Side-chain replacements in a minibinder directed at adenosylcobinamide kinase

The target was adenosylcobinamide kinase from Desulfurella.

Target sequence: MKALFIGANKSGKSRLALEYTLKLASKKPYFIATGIPTDEEMKKKIEIHKKDRQNRFITIEEPLEIYRTIKPIEAYKLVDCLSFWVSNMLLNSKEDEILTEAEKISQIENSIFVINEVGAGVIPANELARKFAHYNGLVSQIVAKNSDEVYFCTAGLSLKVK

Starting binder sequence: RKTAMELVMESFESLLKEMNEDLDEETYSDAYLHFFQLVAQNYQPADGSFSSLSGDNYDEEALEKAAEKAAEEFKKEFDEVFRQ

Predicted starting complex, target first:
């Protein structure tokens, strides 16, 4: 089964997706972390907060090569998050690969995806900001189209929209 | 020479240390994306071209300046939103 959780900052999207992944999984699921701290003090701080998750998930830190990482995994995978991944791709000159990779990623079974709701309303003035909103929106559409279920998250609650 | 990703991430991590904030992993991810968007809104390369964000082929001075502006804006917004 494939599902997408969409929400803005502080919407509860990551917690809701994590709880849903645990509900679906029969084997210990994987957590694919796209945001990787580089500073050792920061890594230690974040490690303290993720102890409960590490008991319940196998964590893989992968900022760029999501498809290659999740393709061989049969257990459930929680990818948190695709928006961070889009930013990583843009900052690593992989703009031309974003949509092709998103199409491949979205087809992998037993995958739960998280994406940030970006750009509702105002069109950004700067090119990089426009590119981020553009690709984040297109990735959302690709993944939602190929997912069995789509959840909109707000105020710590989810609404199934697909 | 730092990549664009390294510069943005290091700037964000320095900002969090300056603010002395202890964020859980979900809040860290949301905060980074907000910071990245502020950097992106302020990034103005000298030649007007965005095409050079490839690895080590970007306008470093413009990106550093954007990260500085983003940090100022982020601190202001964080205090207003999260200090209530």
């Amino acid at each position: 089964m494939k599902a997408l959780f969409i929400g803005a900052n502080k919407s509860g999207k990551s917690r809701l997706a994590l709880e849903y992944t645990l509900k679906l999984a029969s084997k210990k699921p994987y957590f694919i972390a796209t945001g990787i701290p580089t500073d050792e003090e920061m890594k230690k701080k974040i490690e303290i907060h993720k102890k409960d998750r590490q008991n319940r998930f196998i964590t893989i830190e992968e900022p760029l090569e999501i498809y290659r990482t999740i393709k061989p995994i049969e257990a459930y995978k929680l990818v948190d998050c695709l928006s961070f991944w889009v930013s990583n791709m843009l900052l690593n000159s992989k703009e031309d690969e974003i949509l092709t990779e998103a199409e491949k990623i979205s087809q992998i079974e037993n995958s739960i995806f998280v994406i940030n709701e970006v750009g509702a309303g105002v069109i950004p003035a700067n090119e990089l900001a426009r590119k981020f909103a553009h690709y984040n929106g297109l990735v959302s559409q690709i993944v939602a189209k190929n997912s069995d279920e789509v959840y909109f998250c707000t105020a710590g609650l989810s609404l199934k929209v697909k | 020479r730092k990549t664009a990703m390294e510069l943005v991430m290091e700037s964000f991590e320095s900002l969090l240390k300056e603010m002395n904030e202890d964020l859980d992993e979900e809040t860290y991810s949301d905060a980074y994306l907000h910071f990245f968007q502020l950097v992106a809104q302020n990034y103005q390369p000298a030649d007007g071209s965005f095409s050079s964000l490839s690895g080590d082929n970007y306008d470093e001075e413009a990106l550093e300046k954007a990260a500085e502006k983003a940090a100022e804006e982020f601190k202001k917004e964080f205090d207003e939103v999260f200090r209530q």

Every structure, and every verdict on whether binding rose, fell or held steady, came from computation rather than measurement.

1. The first variant introduced D30Y + Y32R into the binder's second helix. D30 had formed a salt bridge with the target's K13, hydrogen-bonded to its K10 backbone and touched N9, while Y32 had rested on target F84. Modeling suggested that the binder lost much of its affinity, so the starting design remained the incumbent. No reliable pose emerged. Removing a well-paired carboxylate and putting a charge beside a hydrophobic ring could each have contributed.

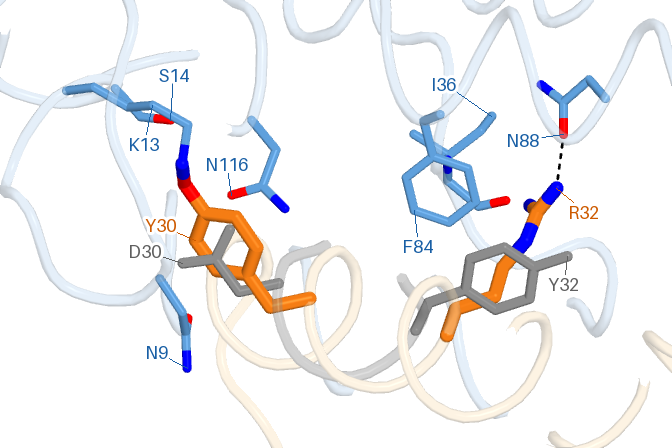
D30Y + Y32R near target N9, K13 and F84, with old side chains in gray, new ones in orange and target residues in blue. Here and below, any dashes link polar atoms that lie close in one sampled model; only those that persist from model to model count as bonds in the text.

2. Y32→E + Q37→E + L53→Q altered binder residues that had contacted, respectively, the target's F84, its F132, and its L91, S93 and L128. The variant was predicted to bind worse than the incumbent and was discarded. Both glutamates kept their predecessors' partners, but Q53 made no lasting contact. More polar side chains probably suited these largely hydrophobic surfaces poorly.

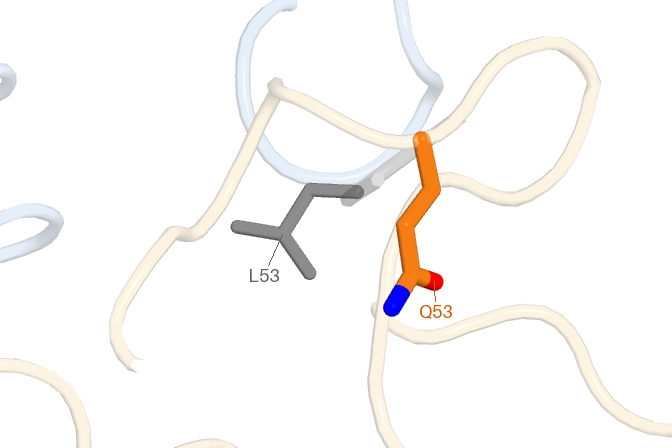
L53→Q, with the old binder superimposed on the new pose and no target residue near enough to be drawn.

3. In E26→Q + A40→S + Q41→I, the binder's E26 had lain against target S14, A40 against target L128 and A129, and Q41 had bonded through its backbone to target N126. According to the structural model, the replacements decreased binding, and they were not kept. Q26 and S40 retained the same neighbors, whereas I41 only grazed the target. The lost hydrogen bond, or the lost negative charge near target K13, may have been responsible.

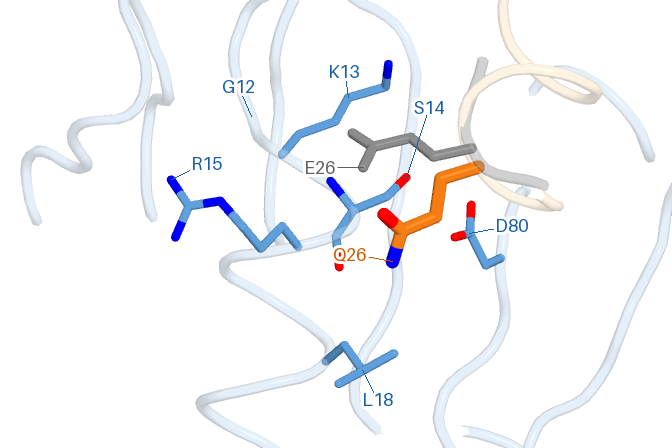
E26→Q beside target G12, K13, S14 and R15.

4. The next variant combined K17→R + L23→Y + D30→L + L33→K. Binder K17 had paired with the target's D39 and E41, L23 had skimmed its H49, D30 had engaged its N9, K10 and K13, and L33 had nestled against its S83, F84 and N116. Predicted binding was far weaker, and the incumbent stood. The binder could not be placed with confidence, plausibly because a charged site had received a hydrocarbon and a packing site a charge.

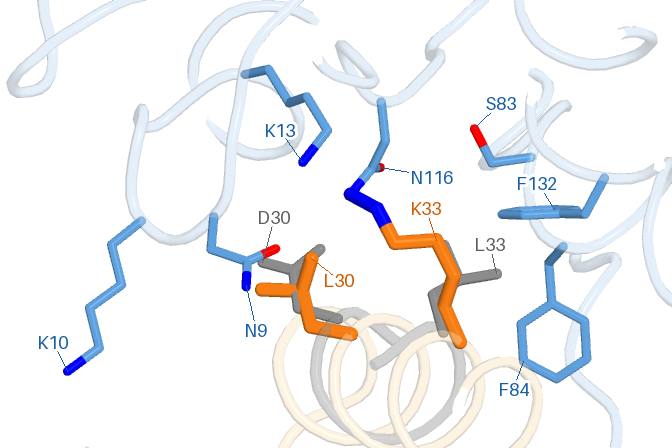
L33→K and D30→L among target K13, S83, F84 and N116.

5. F36→L + F50→N removed two aromatic rings from the binder, the first seated on the target's S87, L91 and F132, the second on its E127, L128 and K131. Modeling indicated a large loss of affinity, and the variant was rejected. L36 kept the same partners, N50 scarcely reached target E127, and binder V8, L33 and Q37 lost packing contacts. The hydrophobic interface appeared to have loosened, although neither replacement could be blamed separately.

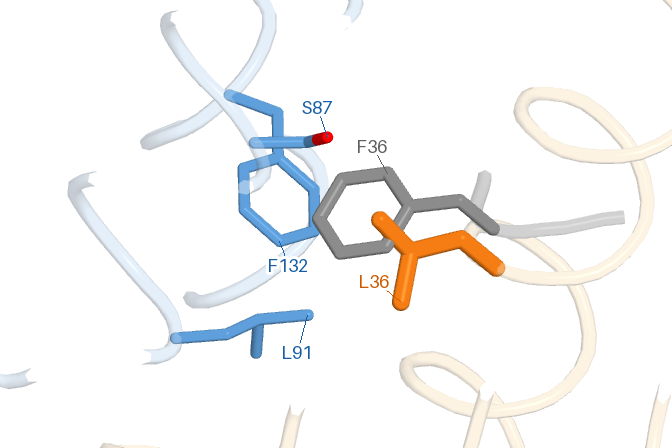
F36→L against target S87, L91 and F132.

6. Before M5→G + S29→L + Q41→L + L53→I, binder M5 had covered the target's N88 and L91, S29 had brushed its C81 and F84, Q41 had bonded to its N126, and L53 had met its L91, S93 and L128. With these replacements the binder was expected to bind worse, and the incumbent was retained. L29 and L41 gained packing on target F84 and A129, but G5 hardly touched the target and I53 lacked the backbone bond to S93. The losses presumably outweighed the gains.

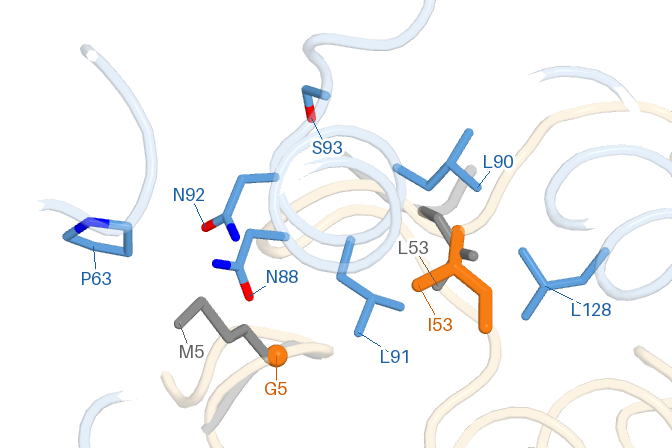
L53→I and M5→G near target N88, L91, S93 and L128.

7. Y32→D + A40→I + L53→H changed binder residues that had leaned on the target's F84, its L128 and A129, and its L91 and L128, respectively. In the model, binding decreased sharply, and the variant was dropped. Without a dependable pose the cause was uncertain, but polar residues at binder positions 32 and 53 had also accompanied a decline in variant 2.

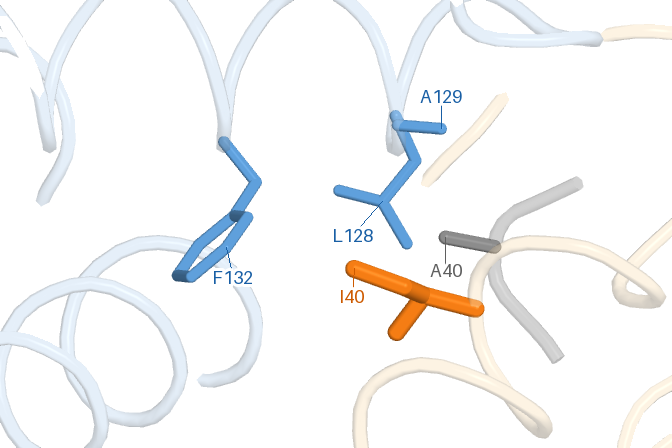
A40→I beside target L128, A129 and F132.

8. E25→W + L53→M replaced a binder glutamate that had touched target I46 and formed a salt bridge with target R53, along with the leucine lying on target L91 and L128. Computed binding was stronger, and this variant became the incumbent. W25 settled against the target's F31, A33, G35, R53 and D80 and hydrogen-bonded to the D80 backbone, while M53 rested on target L128. Binder E26 also gained a salt bridge with target K13. The indole plausibly filled a recess that glutamate had left open, though its effect was not separated from that of M53.

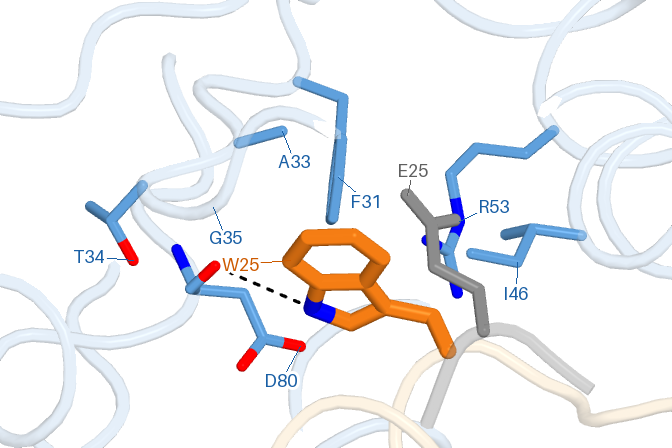
E25→W among target F31, A33, G35, I46, R53 and D80.

9. M5→Q + Y28→W + S29→T + Y58→F followed. Binder M5 had contacted the target's N88, L91 and N92, Y28 its M42 and I46, and S29, marginally, its C81 and F84; Y58 had no consistent partner. Modeling suggested that the binder gained affinity, and all four replacements were carried forward. Q5 hydrogen-bonded to target N88 and N92, W28 additionally reached target G35, P37 and F84, T29 met F84, and F58 stayed unengaged. Amide pairing and fuller hydrophobic coverage may both have helped.

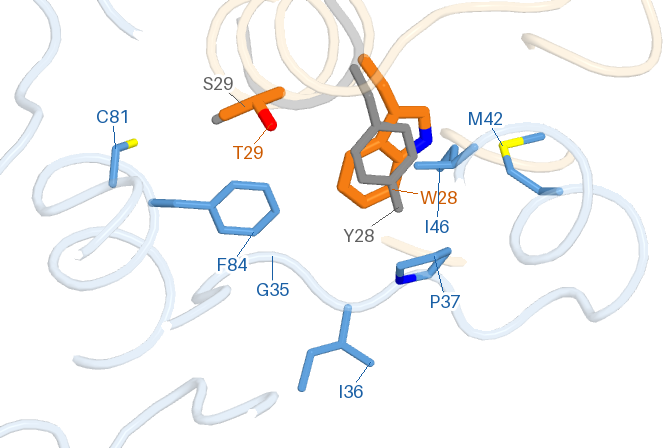
Y28→W and S29→T facing target P37, M42, I46 and F84.

10. D22→E + F50→S involved binder loop residues that had touched target K45 and E127, respectively. The variant was predicted to bind about equally well, so the incumbent stayed. E22 still met K45, and S50 lost steady contact. Binder F50 had by then relinquished its packing on target L128 and K131, which may explain why its ring seemed dispensable here.

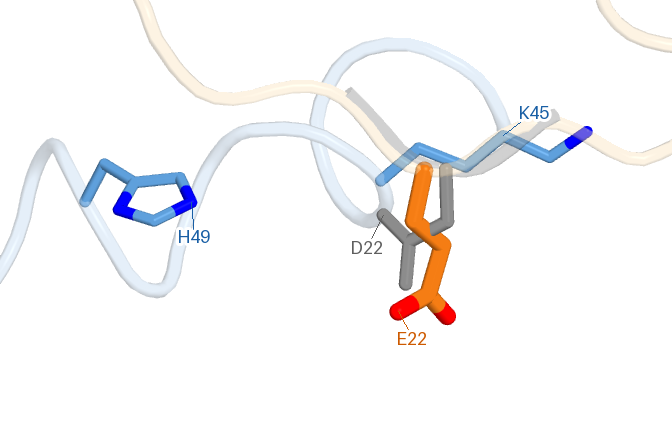
D22→E near target K45 and H49.

11. In Q5→S + K17→H + A40→V + F82→Y, binder Q5 had bonded to the target's N88 and N92, K17 had paired with its D39, A40 had abutted its L128 and A129, and F82 had met its N9 and K10. According to the structural model, binding was essentially unaffected, and the incumbent was kept. S5 retained only packing on target L91, and V40 kept alanine's partners. New hydrogen bonds from H17 to target D39 and from Y82 to target N9 perhaps offset the lost polar contacts.

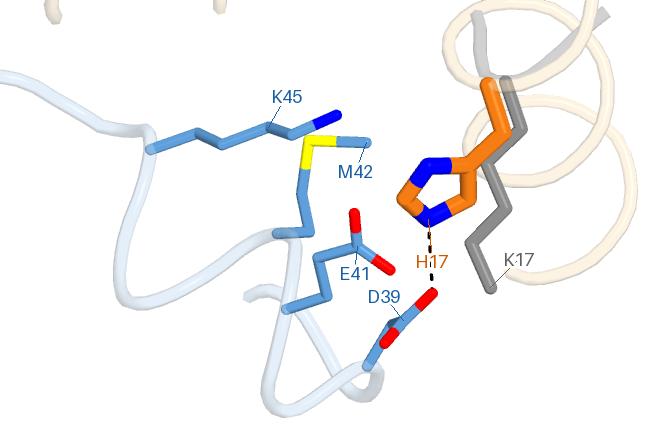
K17→H beside target D39, E41 and M42.

12. D22→N + W28→V exchanged the binder aspartate next to target K45 and the tryptophan spanning target G35, P37, M42, I46 and F84. Modeled binding was weaker, and the variant was set aside. N22 only skimmed target H49, and V28 reached I46 alone. Valine was probably too small for this broad patch, although losing the charge near K45 may also have mattered.

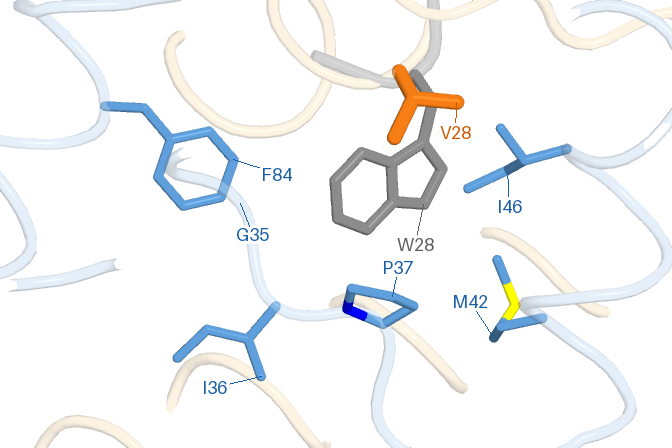
W28→V facing target P37, M42, I46 and F84.

13. Before E26→K + F36→H + F50→K, binder E26 had hydrogen-bonded to the backbone of target G12 and K13, F36 had occupied the target's S87, L91 and F132 surface, and F50 had touched its E127. Modeling pointed to a severe loss of affinity, leaving the incumbent in place. No trustworthy pose was obtained. Lysine cannot accept hydrogen bonds from backbone amides and may have been repelled by target K13, while histidine offered a less hydrophobic ring.

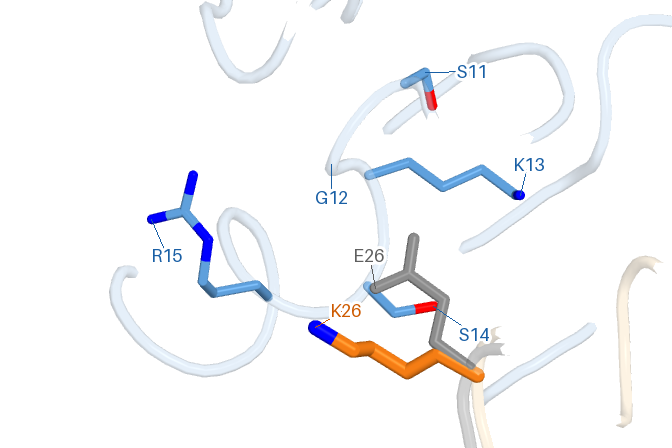
E26→K beside target S11, G12, K13, S14 and R15.

14. A40→R + S52→G + F82→K replaced the binder alanine against target L128 and A129, a serine glancing off target E95, and the phenylalanine at target N9 and K10. The variant was predicted to bind better and became the incumbent. R40 lay along target L128, hydrogen-bonded to that residue's backbone, and bonded through its own backbone to target N126. G52 and K82 made little or no contact, but binder E26 now engaged target K10, and W25 regained its bond to target D80. Arginine's long stem and polar tip may have suited this site, though the indirect gains could equally have mattered.

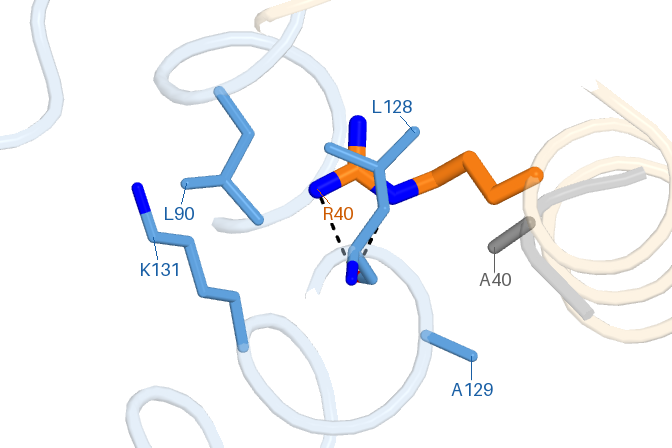
A40→R near target L90, L128, A129 and K131.

15. In L23→F + E26→D + W28→F + Q41→A, binder L23 had grazed the target's K45 and I46, E26 had bonded along its backbone from K10 to S14, W28 had covered the patch around its M42, and Q41 had bonded to its N126. The model indicated decreased binding, and the variant was not adopted. F23 remained marginal and A41 preserved the backbone bond. D26 kept the salt bridge to target K13 but lost the backbone network, and F28 touched only target P37 and I46. Both side chains apparently lacked their predecessors' reach.

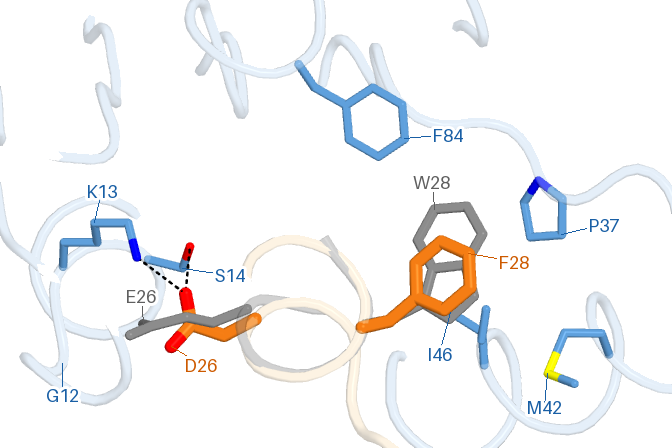
E26→D and W28→F with target K13, S14, P37, M42 and I46.

16. E13→Y + R40→A + M53→L altered the binder glutamate that had hydrogen-bonded to target T38 and D39, and restored two starting residues beside target L128. Predicted binding was weaker, and the incumbent held. Y13 bonded to the backbone of target I36 and T38 but no longer to D39. A40 lacked arginine's hydrogen bonds, while L53 recovered contacts with target L91 and S93. The polar losses at binder positions 13 and 40 were the likelier cost.

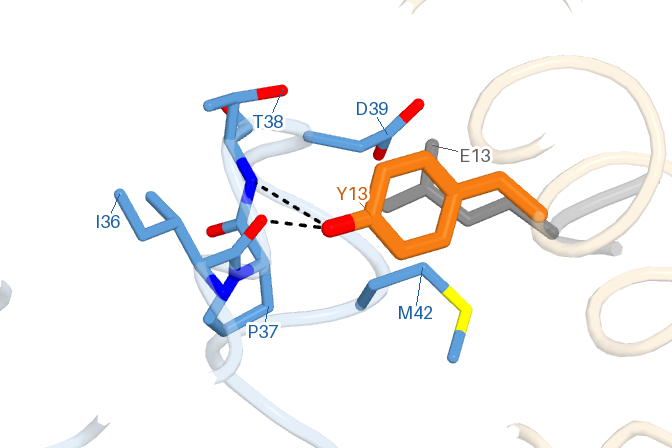
E13→Y against target I36, P37, T38, D39 and M42.

17. E13→D + W25→E + W28→Y + R40→A changed the binder residues at, respectively, the target's T38 loop, F31 recess, M42 patch and L128. Modeling suggested a steep fall in affinity, and the variant was discarded. D13 preserved the loop hydrogen bonds, but E25 gave up target A33, G35 and D80 while pairing with R53, and Y28 lost target G35 and F84. A40 offered only packing, and binder E26 shed part of its network. Undoing several previously accepted replacements together probably explained the size of the decline.

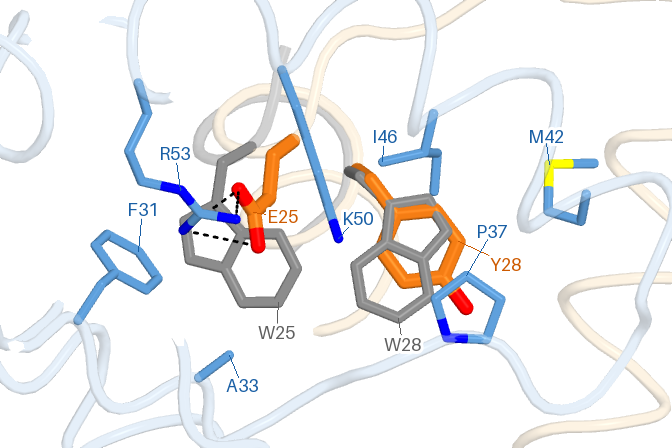
W25→E and W28→Y among target F31, P37, M42, I46 and R53.

18. E21→D + D24→E adjusted two acidic residues in a binder loop, of which E21 had scarcely reached target K45 and D24 had no stable partner. The variant was expected to bind worse, and the incumbent remained. D21 stayed marginal, E24 met target H49, and binder Q37 and R40 gained contacts with target A129. These contacts did not explain the result.

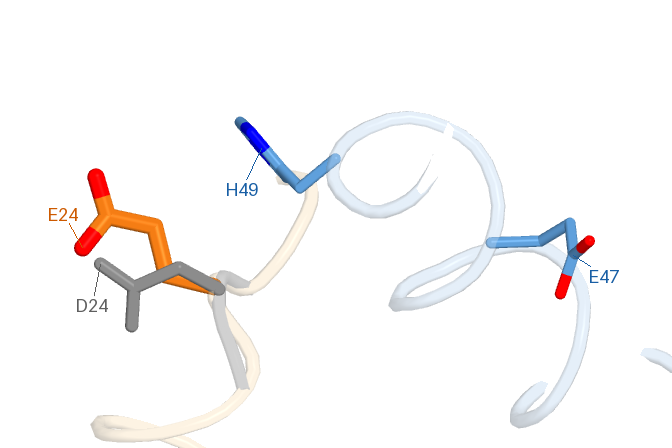
D24→E near target E47 and H49.

The best design overall was variant 14, which had a confidently modeled interface and was predicted to bind far better than the starting binder. It carried M5→Q + E25→W + Y28→W + S29→T + A40→R + S52→G + L53→M + Y58→F + F82→K.

Final binder sequence: RKTAQELVMESFESLLKEMNEDLDWETWTDAYLHFFQLVRQNYQPADGSFSGMSGDNFDEEALEKAAEKAAEEFKKEFDEVKRQ

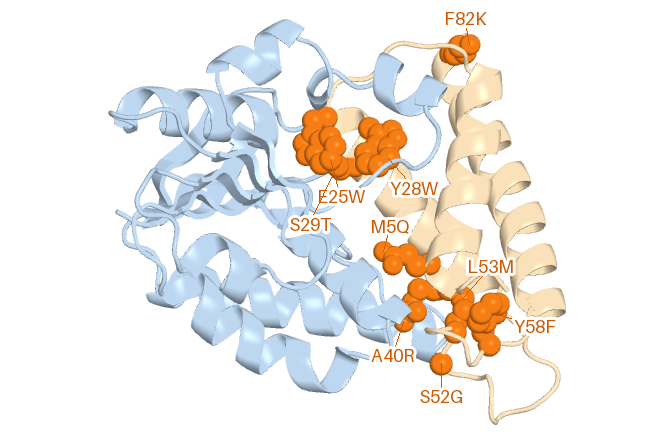
The final complex, with the target in pale blue, the binder in pale orange and the side chains that differ from the start as orange spheres.

Because replacements always came in groups, the preferences of single positions remained inferences. The predictions favored an interface carried mainly by the binder's second helix, with large aromatic side chains at two sites: W25 in the recess formed by target F31, A33 and D80, and W28 across target P37, M42, I46 and F84. They also favored acidic residues facing the target's K10–S14 segment, namely D30 and a glutamate at position 26, long enough to reach the backbone amides. Hydrophobic Y32, L33 and F36 covered the target's F84, L91 and F132, assisted by T29.

Around this core, the favored binder had Q5 toward target N88 and N92, a carboxylate at position 13 toward target T38 and D39, and R40 and M53 against target L128. Binder positions 5, 17, 22, 50 and 82 tolerated some change in the later designs. The predictions argued against combinations that shrank the tryptophans, removed the negative charges at binder positions 13, 26 or 30, replaced F36, or put strongly polar side chains at positions 32, 33 or 53.